# Side-chain changes in a nanobody designed against an anti-sigma F factor antagonist

The target is an anti-sigma F factor antagonist from Negativicutes: MNIATFLKRGVLIVRVKGELDMHVADEFRQIVDKALLSSGVKHILFNLEAVNFIDSSGLGVILGRYKKVNATGGKVLVVHIQPQVAQIFELSGLLKIIKLYNSEAEALECL

The starting binder is a nanobody: QVQLVESGGGLVQPGRSLRLSCAASGYTGRILVMAWYRQAPGKQRELVASIFEDGLTNYADSVKGRFTISRDNGKNTVYLQMNSLKPEDTAVYYCNVNILKYWGQGTQVTVSS

Computed backbone of the complex, before any changes:
Amino acid sequence: MNIATFLKRGVLIVRVKGELDMHVADEFRQIVDKALLSSGVKHILFNLEAVNFIDSSGLGVILGRYKKVNATGGKVLVVHIQPQVAQIFELSGLLKIIKLYNSEAEALECL
Amino acid sequence: QVQLVESGGGLVQPGRSLRLSCAASGYTGRILVMAWYRQAPGKQRELVASIFEDGLTNYADSVKGRFTISRDNGKNTVYLQMNSLKPEDTAVYYCNVNILKYWGQGTQVTVSS
């Protein structure tokens, strides 16, 4: 698993490569939380194009970050998900509360 | 090994109610999400309702306002209260926890006059 974070237009962009599973969920959470705290921004964009697998632990990190930023008026945006990851989002019901976009540029325009 | 056992289905007339239950026996660890799905003949399995560990719920548009999902975390059990049943609700209903890759046998719900 590889995670990169950076800021663009007041949004924390998180790009993830590999599998988002129980083995890495805590590290993933800590990296995102640290970046949020140090930057002070209120929106997160997850780019998951290089994520080939996600389980309930990885899903829980995304949901937890949604709740955290939503409590202060921020949004979580998700882009570039692979079909098998999209199925997990759909089957959990997460697509009812988190909107998917086709690109980072498209997602940033909707803020 | 985890077993998913659905129960509570049956044959009912339109407008009546059913309550489904499902126990996820043998599951260890955190259950982030529990959900109900249904599959009518010739169709893909679809999400009916889901409930997260903190109580956040989601519903398919076709059942919103008529169905209520709930969970008992102490028993790893999820429930679906189905009110105002319609013929279109006829399907085999399945539960799952944490979106496991395997499924139970399901419970048949048939709504017809």

The site is largely helical. It combines the target's hydrophobic Leu59, Leu63, Ile88, Leu91 and Ile97 with polar Ser56 and Ser92, a loop at Gly93, and positively charged Lys67 and Lys96. Numbering is sequential along each chain and follows no antibody scheme.

All structures and outcomes here are computed rather than measured. Each design changes the binder and is compared with the reference, the best design so far, which stays in place unless a replacement is stated.

## 1. Leu32→Tyr + Glu53→Asp

When Leu32→Tyr + Glu53→Asp is introduced into the starting binder, predicted binding declines sharply. In CDR1, Leu32 lies against target Leu59 and Gly60, whereas binder Glu53 has no stable partner. The variant cannot be placed reliably, perhaps because tyrosine is too bulky here.

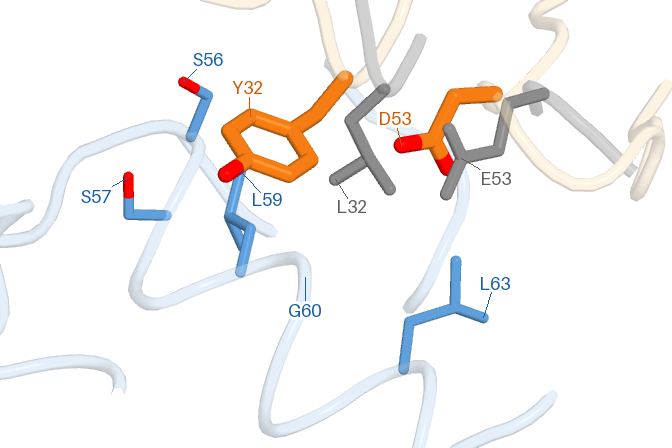
Leu32→Tyr + Glu53→Asp near target Leu59 and Gly60, with old side chains gray, new ones orange and target residues blue. Dashes in these pictures mark polar contacts in a single prediction; some don't hold up in repeat predictions, and the text doesn't count them.

## 2. Leu32→Gln + Asn58→Ser

Applied to the reference, Leu32→Gln + Asn58→Ser favors predicted binding. Gln32 exchanges leucine's contacts for target Ser56 and Ser57, hydrogen-bonding to the former, a natural pairing for an amide. In CDR2, Asn58 rests on target Gly93 and Lys96; serine instead hydrogen-bonds to the Gly93 backbone and touches Lys96 and Ile97.

Binder Phe52 gains target Ile97, and binder Leu56 gains target Tyr66. Binder Asp54 trades its salt bridge with target Lys67 for a backbone hydrogen bond. Both changes enter the new reference, though their contributions cannot be separated.

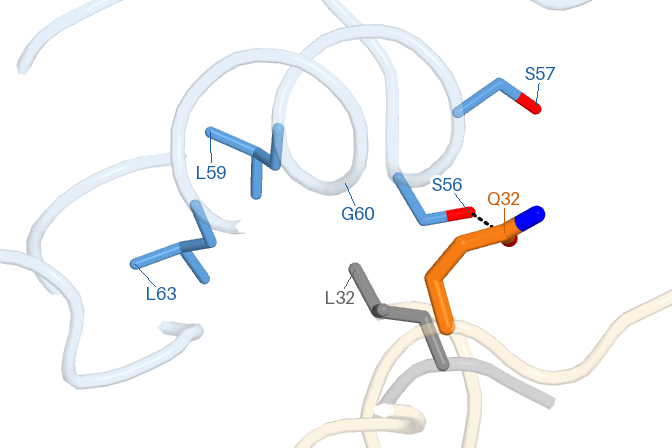
Leu32→Gln beside target Ser56, Ser57, Leu59 and Gly60.

## 3. Gln32→Arg + Leu56→Glu

The predicted affinity conferred by Gln32→Arg + Leu56→Glu falls far below that of the reference, and no dependable pose emerges. Arginine replaces a hydrogen-bonding partner of target Ser56. Glutamate brings charge to where leucine meets target Leu63, Tyr66 and Ile97, probably a poor environment for it.

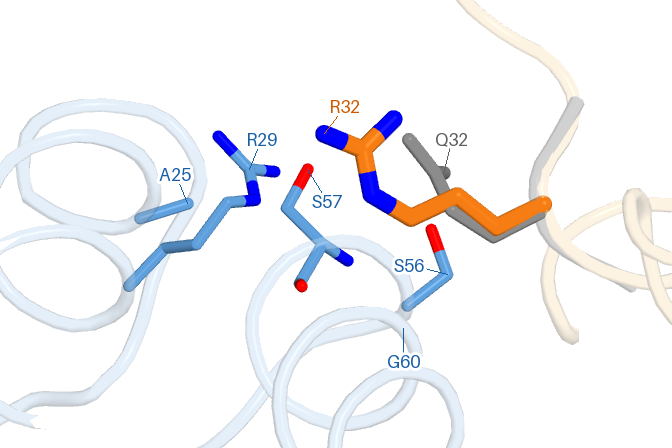
Gln32→Arg overlaid on the reference pose, near target Arg29, Ser56 and Ser57.

## 4. Gln32→Ser + Thr57→Leu

Gln32→Ser + Thr57→Leu greatly weakens modelled binding. Serine hydrogen-bonds to the backbone of target Ser56 but loses glutamine's contact with target Ser57, suggesting that reach matters. Binder residue 57 only grazes target Ile97, before and after.

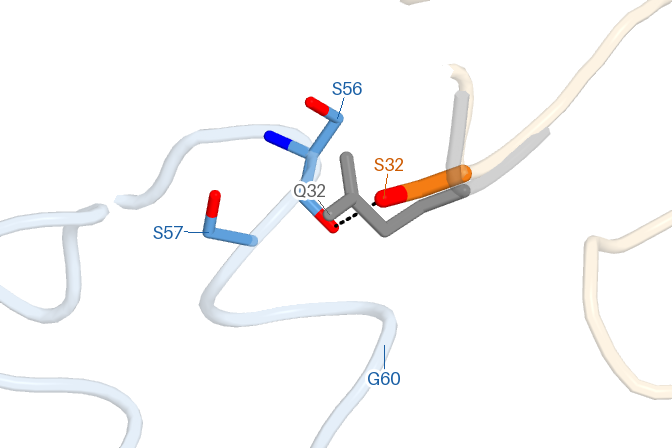
Gln32→Ser with target Ser56, Ser57 and Gly60.

## 5. Ser50→Glu + Asp54→Asn

The Ser50→Glu + Asp54→Asn variant is predicted to perform far worse than the reference, and its placement is uncertain. Binder Ser50 hydrogen-bonds to the backbone of target Ser92, where a longer, charged group may not fit. Asparagine could in principle preserve the backbone bond to target Lys67.

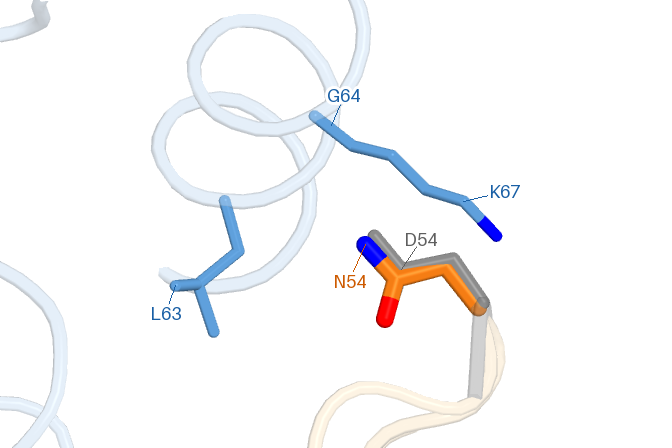
Asp54→Asn overlaid on the reference pose, beside target Leu63 and Lys67.

## 6. Arg30→Glu + Phe52→Gln

When Arg30→Glu + Phe52→Gln is introduced, computed binding declines steeply, leaving no reliable pose. Glutamate would remove the like-charge pairing of binder Arg30 with target Arg29. Any benefit is probably outweighed by losing the aromatic ring that covers target Leu63, Ser92 and Ile97.

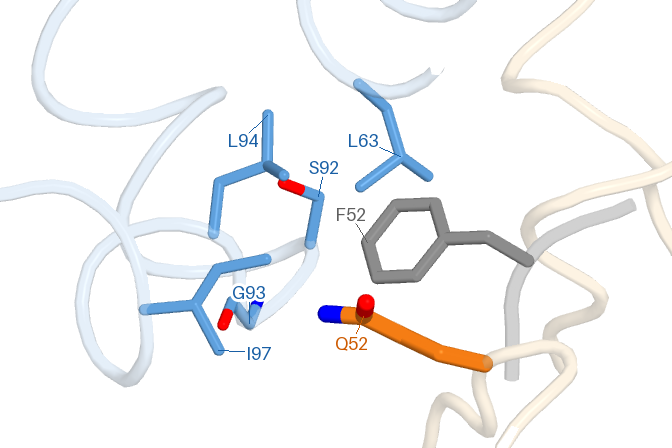
Phe52→Gln among target Leu63, Ser92 and Ile97.

## 7. Ser50→Asp + Asp54→Gly

Applied to the reference, Ser50→Asp + Asp54→Gly strongly disfavors predicted binding. The new contacts are unresolved, but aspartate cannot donate a hydrogen bond as serine can, and may be costly to bury beside target Ser92. Glycine removes the side chain next to target Lys67.

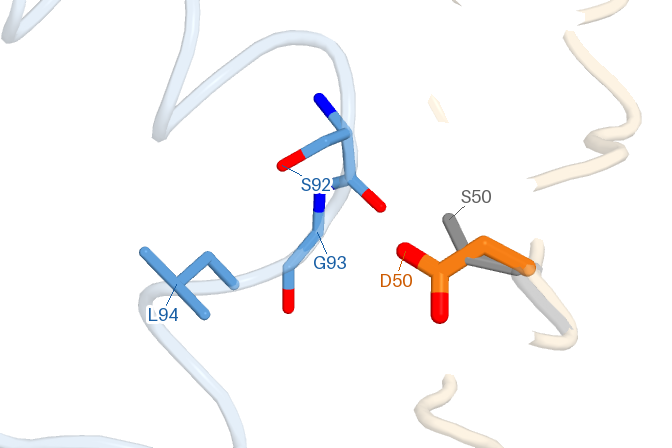
Ser50→Asp superimposed on the reference pose, by target Ser92, Gly93 and Leu94.

## 8. Tyr59→Asp + Ile99→His

The expected affinity with Tyr59→Asp + Ile99→His trails the reference by a wide margin, and no convincing complex forms. Binder Tyr59 merely brushes target Lys96, whereas Ile99 in CDR3 sits against target Ile88, Leu91 and Ser92. Polar histidine plausibly suits that mostly aliphatic patch poorly.

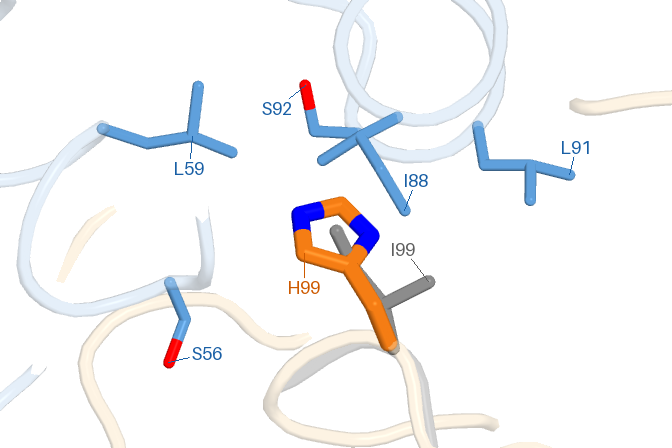
Ile99→His overlaid on the reference pose, with target Ile88, Leu91 and Ser92.

## 9. Asp54→Ser + Ser58→Ala

Asp54→Ser + Ser58→Ala strengthens predicted binding, and both changes are carried into the reference. Ser54 keeps the backbone hydrogen bond to target Lys67 without aspartate's packing. Ala58 gives up the hydrogen bond to target Gly93 and nestles against Gly93, Lys96 and Ile97, where a methyl group may be easier to bury. Binder Asp61 also loses a salt bridge to target Lys96, so the contacts do not readily explain the gain.

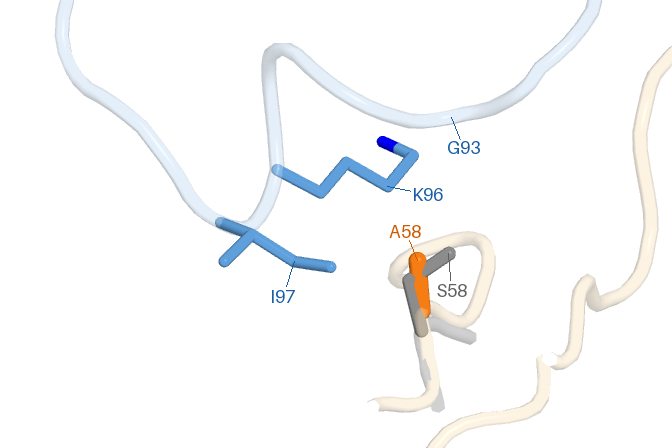
Ser58→Ala beside target Gly93, Lys96 and Ile97.

## 10. Thr57→Phe + Asn98→Tyr

The Thr57→Phe + Asn98→Tyr variant performs far worse than the reference in prediction, with no trustworthy pose. Binder Thr57 scarcely reaches target Ile97, while binder Asn98 contacts target Ser56. Aromatic rings in place of these compact polar groups may crowd the interface.

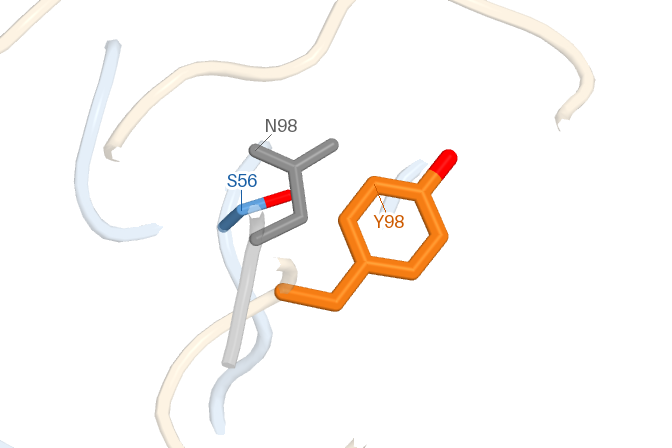
Asn98→Tyr next to target Ser56.

## 11. Phe52→Leu + Ala58→Asn

When Phe52→Leu + Ala58→Asn is introduced, predicted binding declines markedly and the pose becomes uncertain. Leucine is hydrophobic but may not span target Leu63, Ser92 and Ile97 as the ring does. Asparagine restores the larger starting residue beside target Gly93 and Lys96.

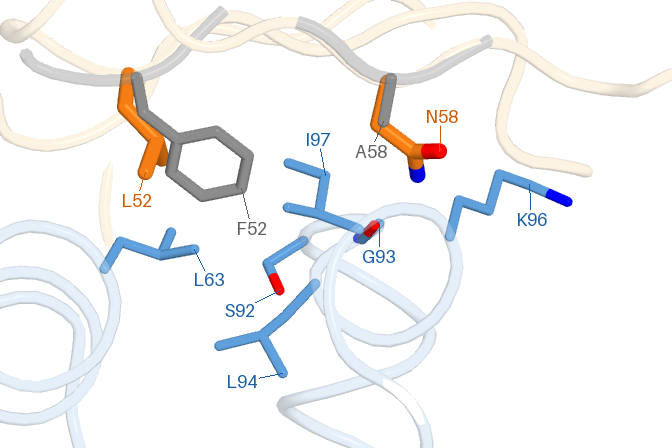
Phe52→Leu + Ala58→Asn overlaid on the reference pose, near target Leu63, Gly93 and Ile97.

## 12. Ser50→Ala + Phe52→Met

Applied to the reference, Ser50→Ala + Phe52→Met heavily disfavors modelled binding, and the binder finds no settled position. Alanine lacks the hydroxyl for bonding to target Ser92, and flexible methionine replaces a flat ring against target Leu63 and Ile97. Either loss could be responsible.

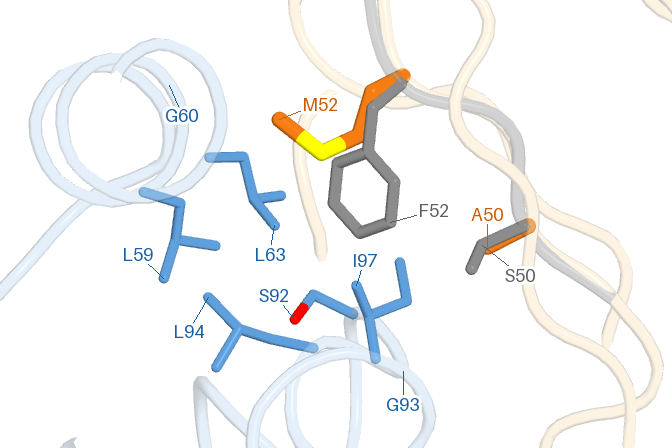
Ser50→Ala + Phe52→Met superimposed on the reference pose, with target Leu63, Ser92 and Ile97.

## 13. Ser50→Phe + Tyr59→Leu

The computed affinity conferred by Ser50→Phe + Tyr59→Leu lags far behind that of the reference. Phe50 loses the hydrogen bond and only skims target Ser92 and Leu94, while binder residue 59 loses its faint contact with target Lys96.

The binder shifts, perhaps to accommodate the ring. Its Val33 meets target Leu63 and its Tyr37 bonds to the target Ser92 backbone, but its Gln32 leaves target Ser56 and Ser57.

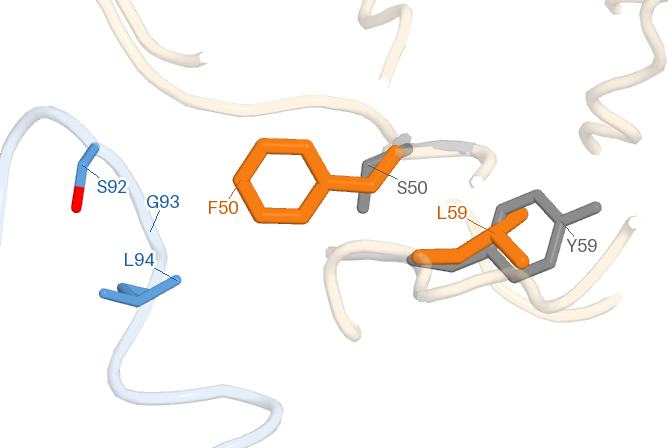
Ser50→Phe + Tyr59→Leu near target Ser92 and Leu94, with the reference binder overlaid on the new pose.

## 14. Ser54→Trp + Thr57→Val

Ser54→Trp + Thr57→Val weakens predicted binding. Tryptophan leans on target Lys67 without the backbone hydrogen bond, and valine loses threonine's marginal contact with target Ile97. Binder Ala58 also parts from target Gly93. The added packing apparently fails to repay these losses.

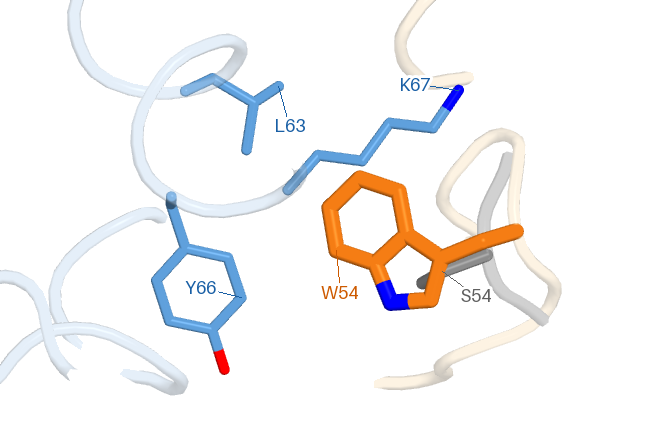
Ser54→Trp near target Tyr66 and Lys67, with the reference binder overlaid on the new pose.

## 15. Ser50→Ile + Ser54→Asn

The Ser50→Ile + Ser54→Asn variant is predicted to fare much worse than the reference. Both serines' hydrogen bonds disappear: isoleucine lightly touches target Leu63 and Ile97, and asparagine simply rests on target Lys67. The pose shifts, bringing binder Tyr37 to target Ser92 and binder Leu47 to target Gly93, while Gln32 again loses its target serines. This suggests that binder Ser50 helps align the interface.

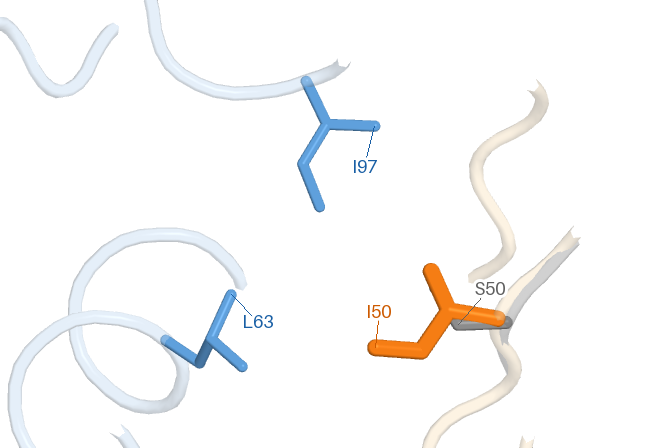
Ser50→Ile near target Leu63 and Ile97, with the reference binder overlaid on the new pose.

## 16. Phe52→Leu + Ser54→Asp

When Phe52→Leu + Ser54→Asp is introduced, expected binding declines severely, without a credible pose. Earlier references accommodate aspartate beside target Lys67, so losing the ring against target Leu63 and Ile97 is the likelier cause, although it is not tested alone.

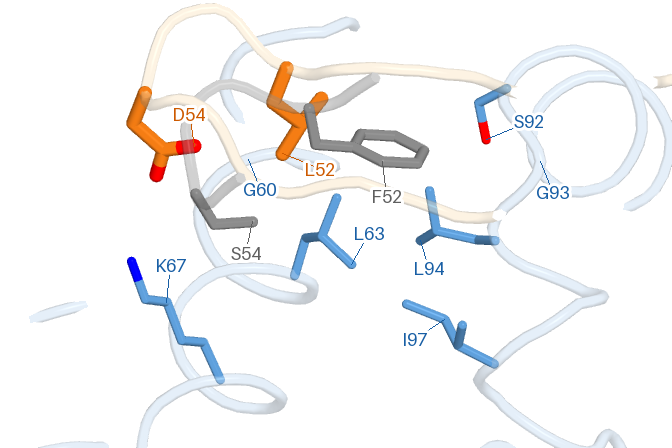
Phe52→Leu + Ser54→Asp with target Leu63, Lys67 and Ile97.

## 17. Ser50→Arg + Ser54→Gly

Applied to the reference, Ser50→Arg + Ser54→Gly greatly disfavors predicted binding and leaves the complex unresolved. Arginine is probably too large for serine's place against target Ser92, and glycine may loosen the loop that bonds to target Lys67.

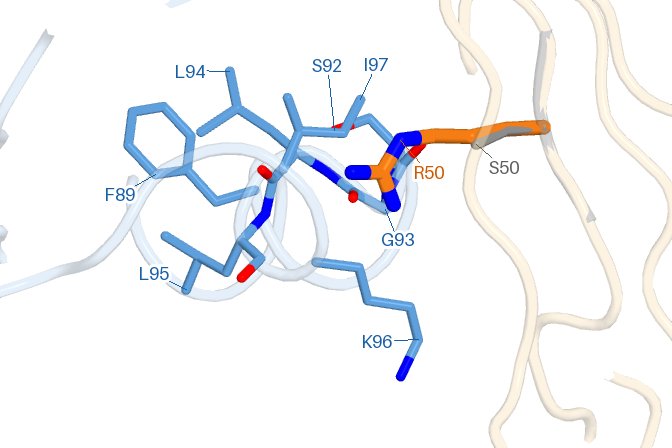
Ser50→Arg overlaid on the reference pose, near target Ser92, Gly93 and Leu94.

## 18. Leu56→Tyr + Asn98→Phe

The modelled affinity conferred by Leu56→Tyr + Asn98→Phe falls far short of the reference, with no secure placement. Tyrosine may overfill leucine's space among target Leu63, Tyr66 and Ile97, while phenylalanine puts a large nonpolar ring where asparagine meets target Ser56.

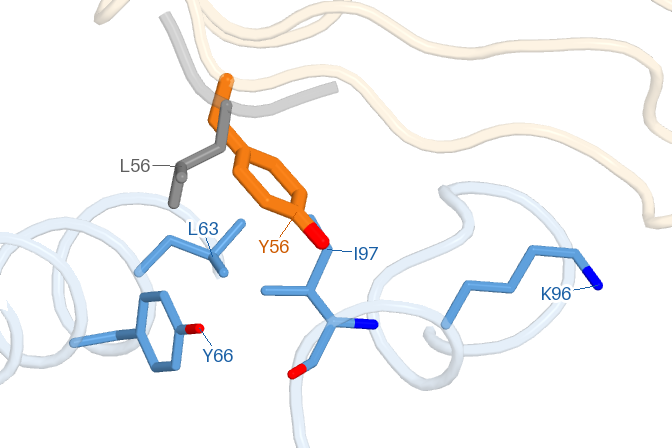
Leu56→Tyr superimposed on the reference pose, among target Leu63, Tyr66 and Ile97.

## The final design and the target's preferences

Design 9 is the best overall, combining Leu32→Gln + Asp54→Ser + Asn58→Ala. Its interface is confidently modelled, and its predicted binding far exceeds that of the starting binder.

Its sequence is: QVQLVESGGGLVQPGRSLRLSCAASGYTGRIQVMAWYRQAPGKQRELVASIFESGLTAYADSVKGRFTISRDNGKNTVYLQMNSLKPEDTAVYYCNVNILKYWGQGTQVTVSS

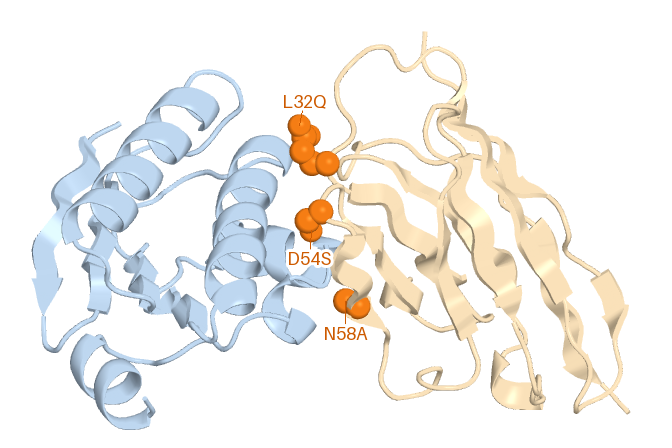
The final complex, with the target pale blue, the binder pale orange and side chains that differ from the start as orange spheres.

The predictions favor a binder with closely fitted hydrophobic groups: aromatic Phe52 and aliphatic Leu56 against target Leu63 and Ile97, and Ile99 against target Ile88 and Leu91. Hydrogen bonds accompany them, from the binder's small Ser50 and framework Tyr37 to the backbones of target Ser92 and Leu91, respectively. The neutral amides of binder Gln32 and Asn98 suit target Ser56. Small residues are favored together at binder positions 54 and 58, with serine by target Lys67 and alanine by target Gly93.

The predictions disfavor designs that replace binder Ser50 or Phe52, even conservatively, put charged or polar groups on the hydrophobic patches, or add bulky rings at binder positions 32, 54, 56 or 98. Because every design carries paired changes, these preferences for individual positions remain inferences.